A phenylalanine, one of an adjacent pair on a target helix, meets side chains from both helices of the starting minibinder. The target is a nuclease from Chitinimonas, possibly just one domain of it.

Target sequence: MKLATLSSHLLKARSWYCGLALLAIITATGYTFWPDEAPKAHLPIAAGNTLQGRVIEVLDGDTLDLIATNSHTYRVRLSYVDAPERDQPYGPLARQNLEQLLIGKQVLVLVHGQDKYGRLLGEVSRNGQDISEMQLQSGVAWHYLFFAQKQQDARQFARYQQLEETARQQGIGLWQDSQAEAPWDFRRKQHG

Starting binder: MTPLERELIRIIRMFDEMIAEAEEAGFSDDDIDMLETMQRGVVELYQKAIAEDEARTGRPPSA

Folding the sequences together gives this model.
Amino acid sequence: MKLATLSSHLLKARSWYCGLALLAIITATGYTFWPDEAPKAHLPIAAGNTLQGRVIEVLDGDTLDLIATNSHTYRVRLSYVDAPERDQPYGPLARQNLEQLLIGKQVLVLVHGQDKYGRLLGEVSRNGQDISEMQLQSGVAWHYLFFAQKQQDARQFARYQQLEETARQQGIGLWQDSQAEAPWDFRRKQHG
Amino acid sequence: MTPLERELIRIIRMFDEMIAEAEEAGFSDDDIDMLETMQRGVVELYQKAIAEDEARTGRPPSA
Repeated sequence: MKLATLSSHLLKARSWYCGLALLAIITATGYTFWPDEAPKAHLPIAAGNTLQGRVIEVLDGDTLDLIATNSHTYRVRLSYVDAPERDQPYGPLARQNLEQLLIGKQVLVLVHGQDKYGRLLGEVSRNGQDISEMQLQSGVAWHYLFFAQKQQDARQFARYQQLEETARQQGIGLWQDSQAEAPWDFRRKQHG
Repeated sequence: MTPLERELIRIIRMFDEMIAEAEEAGFSDDDIDMLETMQRGVVELYQKAIAEDEARTGRPPSA
């Protein structure tokens, strides 16, 4: 039981003395045969928790990297919005807008989940401002209705709808283009 | 079961339906992964709610 974290495991090793036919050490752990290396990119963060950190890179209009106060680096995807892909029309505009808002800034992340690669899905705020709202307001992201429609908080859903609709009516950002393609449709065609 | 726990179960089941709909509609694997990721987050919230409920009522799950 190599990961037995009871403080007493540090004090007792008496079971190791007699049976040091070296095999006893291996069988005592059952599940692991070698020391766990500390993978920084996969440190778990449970849903519902908040994470504080400084933005060090913006990858596209809905994805950023931060270094958290726990000294680990996390990639964060904004919940409920979908920005144009990096190689999609308006992708560079969406990325630039997020960079101008966040690069080098301290942010708060409300974690909604973490995928198998350690990437977070969540709500990002700076100084009390919801960053997904800012991207919608600037016309550089879509409200991802399929994703949001059944489980986003109703007041937040209505607010995101209002912001997107206002940007559409004013022809802001990607909404200056009547042929703008939704990123989920773009991804479907590219498959990857 | 508390009203919170019941609501979280309902949401978890809703994600099962959403994932099935997205698969049938041909959504990308990345989009399916995002749905699954949020569903896992809701499962975590549910398990936390159960643990807190058990602590309040004094009934451990395996005792």

All structures and binding changes here are computed, and none has been checked by measurement. Each mutant of the binder is compared with the baseline, the best design so far.

Q: Binder Ala25 grazes target Arg188, binder Arg40 brushes target Gln114, Asp115 and Lys116, and binder Glu44 hydrogen-bonds to the backbone of target Ala47. Are A25M, R40N and E44Q together harmful or helpful to the complex?

A: Very harmful, by prediction. The mutant cannot be placed reliably on the target. Crowding by methionine or a disturbed hydrogen bond could be responsible, but the mutations cannot be judged separately.

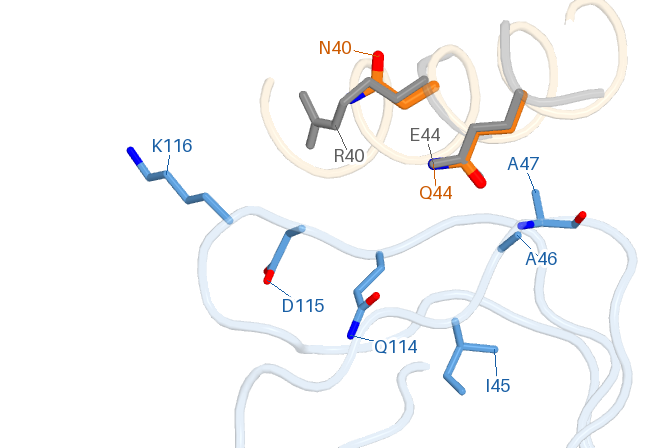
R40N and E44Q laid onto the earlier pose near target Ala47 and Gln114 to Lys116, with old side chains gray, new ones orange and target residues blue. In every panel, a dashed line is a polar contact in that particular model; the description keeps to bonds found in a majority of the models.

Q: Binder Met38, on the second helix, rests against target Tyr80 and Leu121. Suppose M38Q were introduced: what would happen to binding?

A: It would likely improve, and this mutant becomes the baseline. Gln38 touches target His112, Leu121 and Phe147 and hydrogen-bonds to Gln151, while binder Arg40 gains a bond to the backbone of target Gln114. Glutamine probably suits this partly polar pocket by offering an amide at about methionine's length.

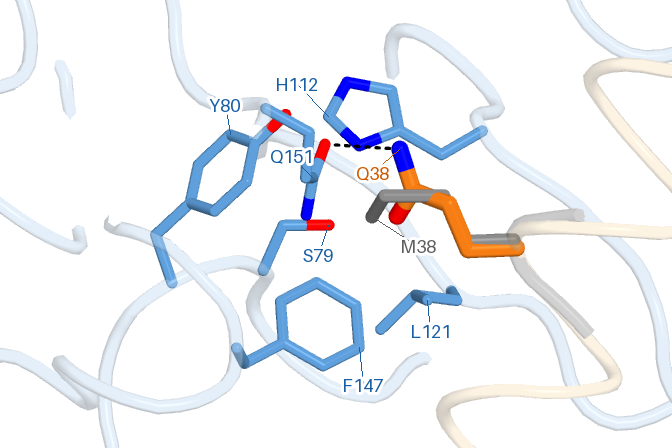
M38Q among target Tyr80, His112, Leu121, Phe147 and Gln151.

Q: Binder Phe27 touches target Phe146, binder Met34 lies against target Arg77, Leu121, Tyr144 and Phe147, and binder Leu45 meets target Ala47. Would F27R, M34A and L45F together be considered affinity-maturing?

A: No, predicted affinity erodes sharply, and no dependable complex emerges. Putting a charge beside an aromatic patch, cutting back a central side chain and adding bulk at the edge could each contribute.

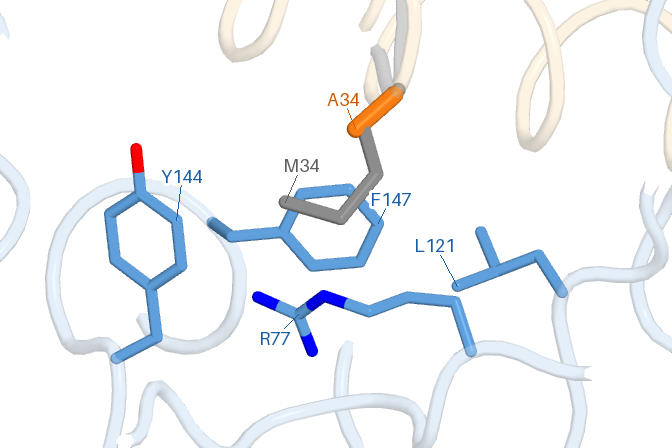
M34A laid onto the earlier pose beside target Arg77, Leu121, Tyr144 and Phe147.

Q: Binder Gln38 hydrogen-bonds to target Gln151 amid His112, Leu121 and Phe147, while binder Ala25 skims target Arg188 and binder Glu44 bonds to the target's Ala47 backbone. Do A25M, Q38M and E44Q make this a weaker binder?

A: Yes, far weaker in the model, with no trustworthy placement. The starting design formed an interface with Met38, so suspicion falls on A25M, E44Q or both, which the first mutant also carried.

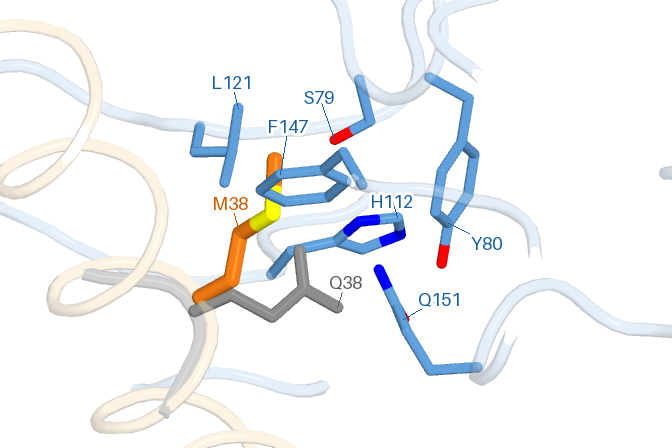
Q38M laid onto the earlier pose near target Tyr80, His112, Leu121, Phe147 and Gln151.

Q: Binder Met34 reaches target Arg77, Leu121, Tyr144 and Phe147, and binder Leu45 leans on target Ala47. What impact do M34Q and L45A have on binding strength?

A: Predicted strength decreases greatly. The binder shifts, Gln34 keeps only target Arg77 and Phe147, and Ala45 has no lasting contact. Binder Glu44 also loses its hydrogen bond. Reduced nonpolar contact is a plausible cause, though neither mutation is tested alone.

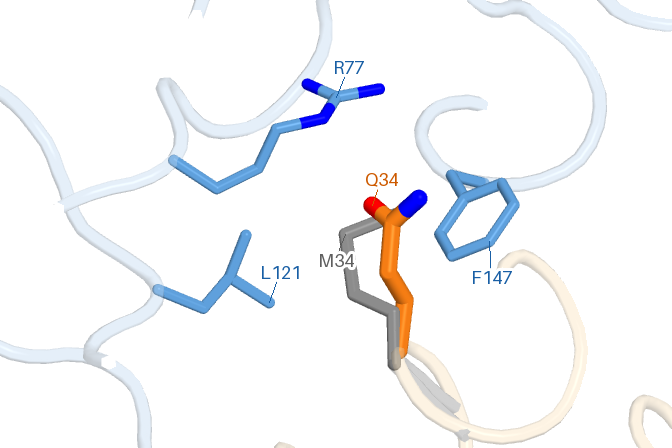
M34Q with target Arg77, Leu121 and Phe147, the old binder laid onto the new pose.

Q: Binder Phe27, in the loop between the helices, sits against target Phe146. What is the net effect on binding when the baseline takes F27L?

A: A predicted net loss. Leu27 still touches target Phe146 and also reaches Trp184, but binder Arg40 loses its bond to the target's Gln114 backbone. A flat ring probably fits this aromatic surface better than a branched side chain.

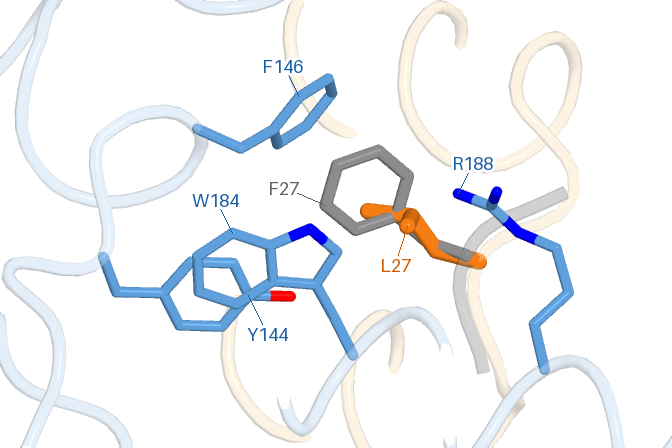
F27L near target Tyr144, Phe146, Trp184 and Arg188.

Q: Binder Met18, on the first helix, covers target Phe146 and Phe147, and binder Glu44 bonds to the backbone of target Ala47. Are M18G and E44R together harmful or helpful?

A: They are predicted to be very harmful, leaving the binder's position unresolved. Glycine removes the side chain covering the rings and tends to loosen helices, while arginine cannot accept a hydrogen bond as glutamate does. Either could explain the result.

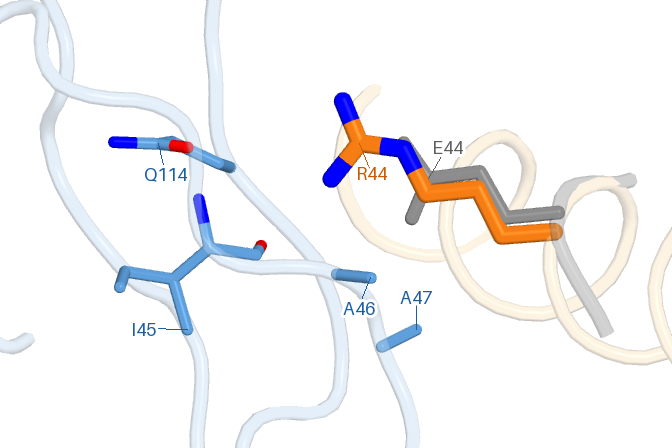
E44R laid onto the earlier pose near target Ile45, Ala46, Ala47 and Gln114.

Q: Binder Gly26 grazes target Arg188, binder Asp29 has no regular partner, and binder Thr37 lies along target Gly113, Gln114 and Asp115. Suppose G26E, D29E and T37A were introduced: what would happen?

A: Probably little change at all, so the baseline stays. Ala37 touches target Gln114, Asp115 and Leu121, and Glu26 only skims Arg188. Salt bridges form from binder Glu29 and Asp33 to target Lys116, and from binder Asp30 to target Arg119, while binder Met34 leaves target Tyr144. The bridges may be too exposed to add much, or may offset lost packing.

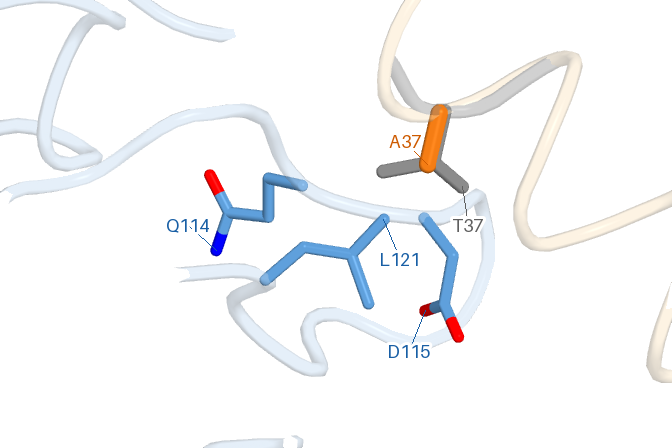
T37A beside target Gln114, Asp115 and Leu121.

Q: Binder Glu21 touches target Phe146 and forms a salt bridge with Lys150, and binder Ala25 lies at the edge of target Arg188. Would E21K with A25S count as affinity-maturing?

A: No, computed affinity erodes badly, and the model finds no convincing complex. Lysine would turn the attraction to target Lys150 into repulsion, which seems the likelier cause, although A25S may share the blame.

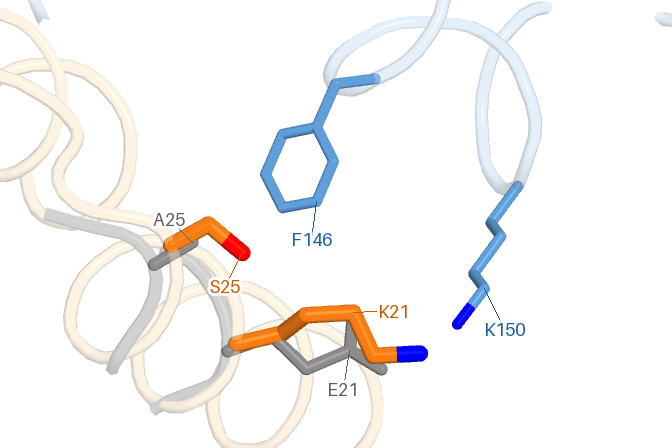
E21K and A25S laid onto the earlier pose, with target Phe146 and Lys150.

Q: Binder Thr37 rests on the target strand at Gly113, Gln114 and Asp115. Does T37N make this a weaker binder?

A: Yes, it is predicted to be much weaker, with no reliable binding arrangement. Since alanine was tolerated here alongside other mutations, the threonine hydroxyl seems dispensable. Asparagine's longer-reaching polar amide may fit poorly so close to the strand.

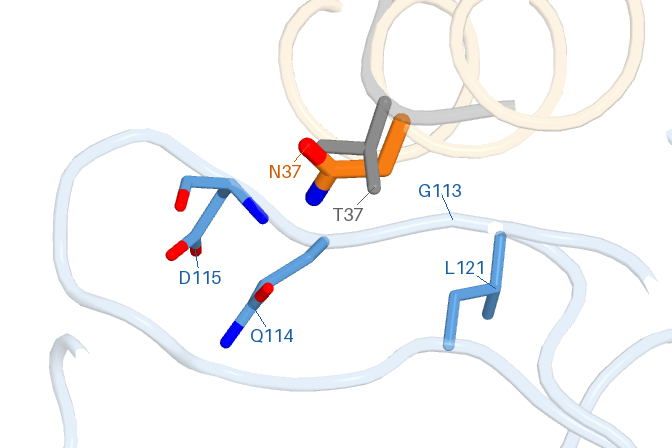
T37N laid onto the earlier pose against target Gly113, Gln114, Asp115 and Leu121.

Q: Binder Gln39 makes no lasting target contact, and binder Leu45 touches target Ala47. How do Q39Y and L45V affect binding strength?

A: Predicted strength increases, and both mutations enter the baseline. Val45 keeps the Ala47 contact, and Tyr39 finds no steady partner. The binder shifts, pressing its Gln38 against target Gln151 but giving up its Ser28 contact with target Arg187 and its Arg40 bond to target Gln114. Better overall seating may explain the gain, but neither mutation can claim it alone.

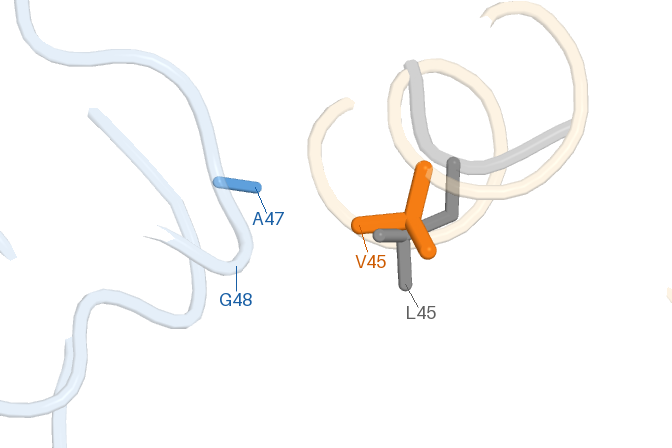
L45V beside target Ala47 and Gly48.

Q: Binder Gln38 now hydrogen-bonds to target Tyr80 and Gln151 and touches Leu121. Binder Ile9 brushes target Leu20, and binder Val42 brushes target His112. What is the net effect of I9V, Q38M and V42M?

A: A predicted net gain, and all three are carried forward. In a shifted pose, Met38 nestles among target Tyr80, His112, Leu121, Phe147 and Gln151, and binder Thr37 reaches target Leu121. Met42 lightly meets target His112 and Gln151, while Val9 has no steady contact. Glutamine earlier beat methionine at 38, so the preference may depend on neighbours and pose, or the other mutations may supply the gain.

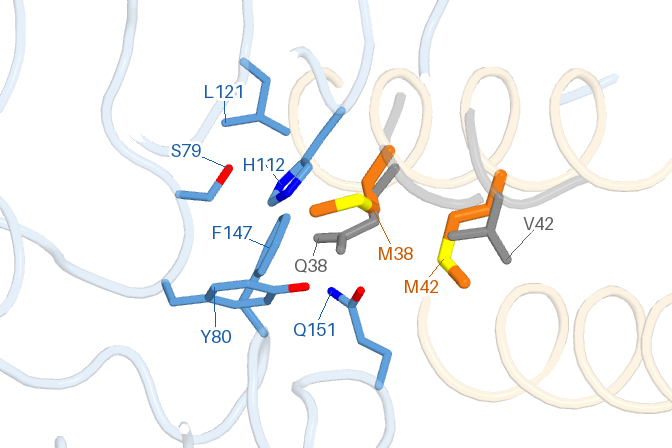
Q38M and V42M near target Tyr80, His112, Leu121, Phe147 and Gln151.

Q: Binder Glu5 and Glu23, both on the first helix, have no persistent contact with the target. Are E5K and E23T together harmful or helpful?

A: Very harmful, according to the prediction. The pose moves, yet neither new residue engages the target, so the contacts do not explain the loss. A less negative binder or threonine's poor fit in helices might matter.

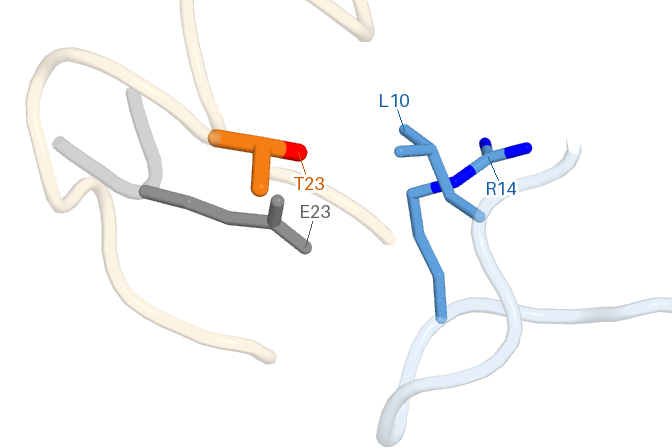
E23T with target Leu10 and Arg14.

Q: Binder Arg59, in the tail, has no regular target partner. Suppose R59K were introduced: what would happen to binding?

A: Probably very little, and the baseline is kept. The pose shifts, but Lys59 also stays clear of the target, as might be expected of a charge-preserving swap away from the interface.

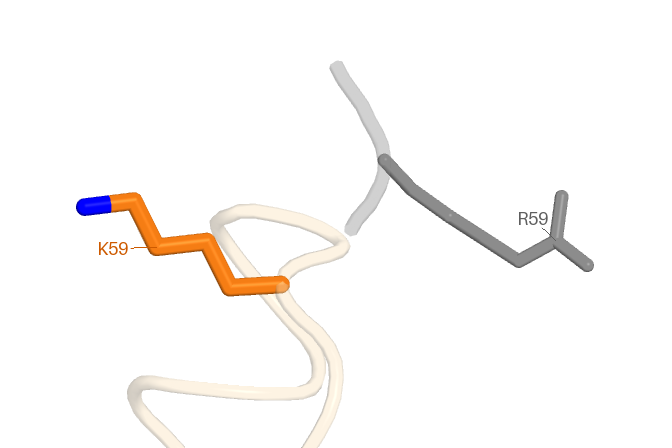
R59K, with no target residue close enough to be drawn.

Q: Binder Asp16, Ile19 and Ala20, on the first helix, make no sustained target contacts. Would D16Q, I19F and A20K together be considered affinity-maturing?

A: No, modelled affinity erodes. Gln16 meets target Leu6 and Phe19 meets target His9, while Lys20 stays free. As the pose shifts, binder Met18 trades target Phe147 for Phe146, binder Glu21 leaves target Phe146, and binder Phe27 leaves target Tyr144. Binder Leu35 gains target Phe146 and binder Met42 settles against target Gln151, but the new contacts apparently do not repay the disturbance around the rings.

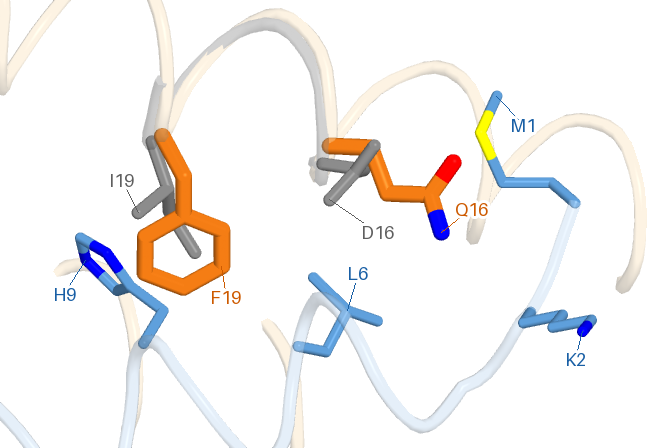
D16Q and I19F near target Met1, Lys2, Leu6 and His9.

The best design overall is the baseline left by I9V, Q38M and V42M. It differs from the start by I9V, Q39Y, V42M and L45V, and is predicted to bind far better, with a confidently modelled interface.

Final binder: MTPLERELVRIIRMFDEMIAEAEEAGFSDDDIDMLETMYRGMVEVYQKAIAEDEARTGRPPSA

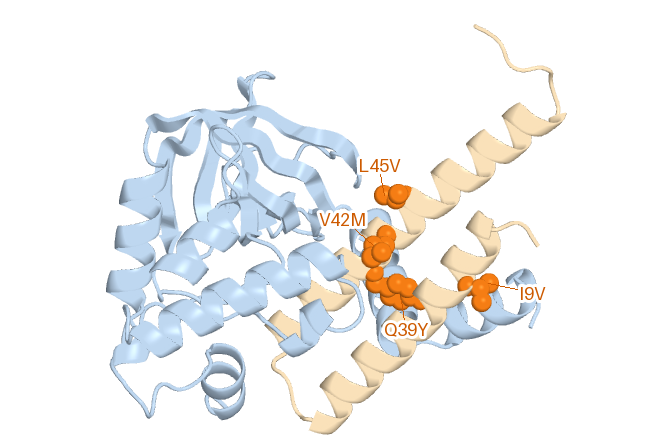
The final complex, with the target pale blue, the binder pale orange and side chains that differ from the start as orange spheres.

Q: What does this target want from a binder?

A: The predictions favor nonpolar cover for target Tyr144, Phe146 and Phe147, supplied by binder Met18, Ala22, Met34, Leu35 and an aromatic ring at 27. Binder Met14 and Phe15 extend the contact to target Gln151. Acids at binder 21 and 31 pair with target Lys150 and Arg187, although Asp31 also lies near the like charge of target Asp82. Binder position 37 suits a compact threonine or perhaps alanine, 38 takes a long methionine or glutamine depending on context, and 45 suits valine or leucine against target Ala47.

The clearest predicted liabilities are asparagine at binder 37 and leucine at 27. Evidence from combined mutations also cautions against shrinking binder Met18 or Met34, reversing the charge at 21, or replacing Ala25 or Glu44. Extra salt bridges at the rim bring no evident predicted gain, and even mutations outside the interface can be costly.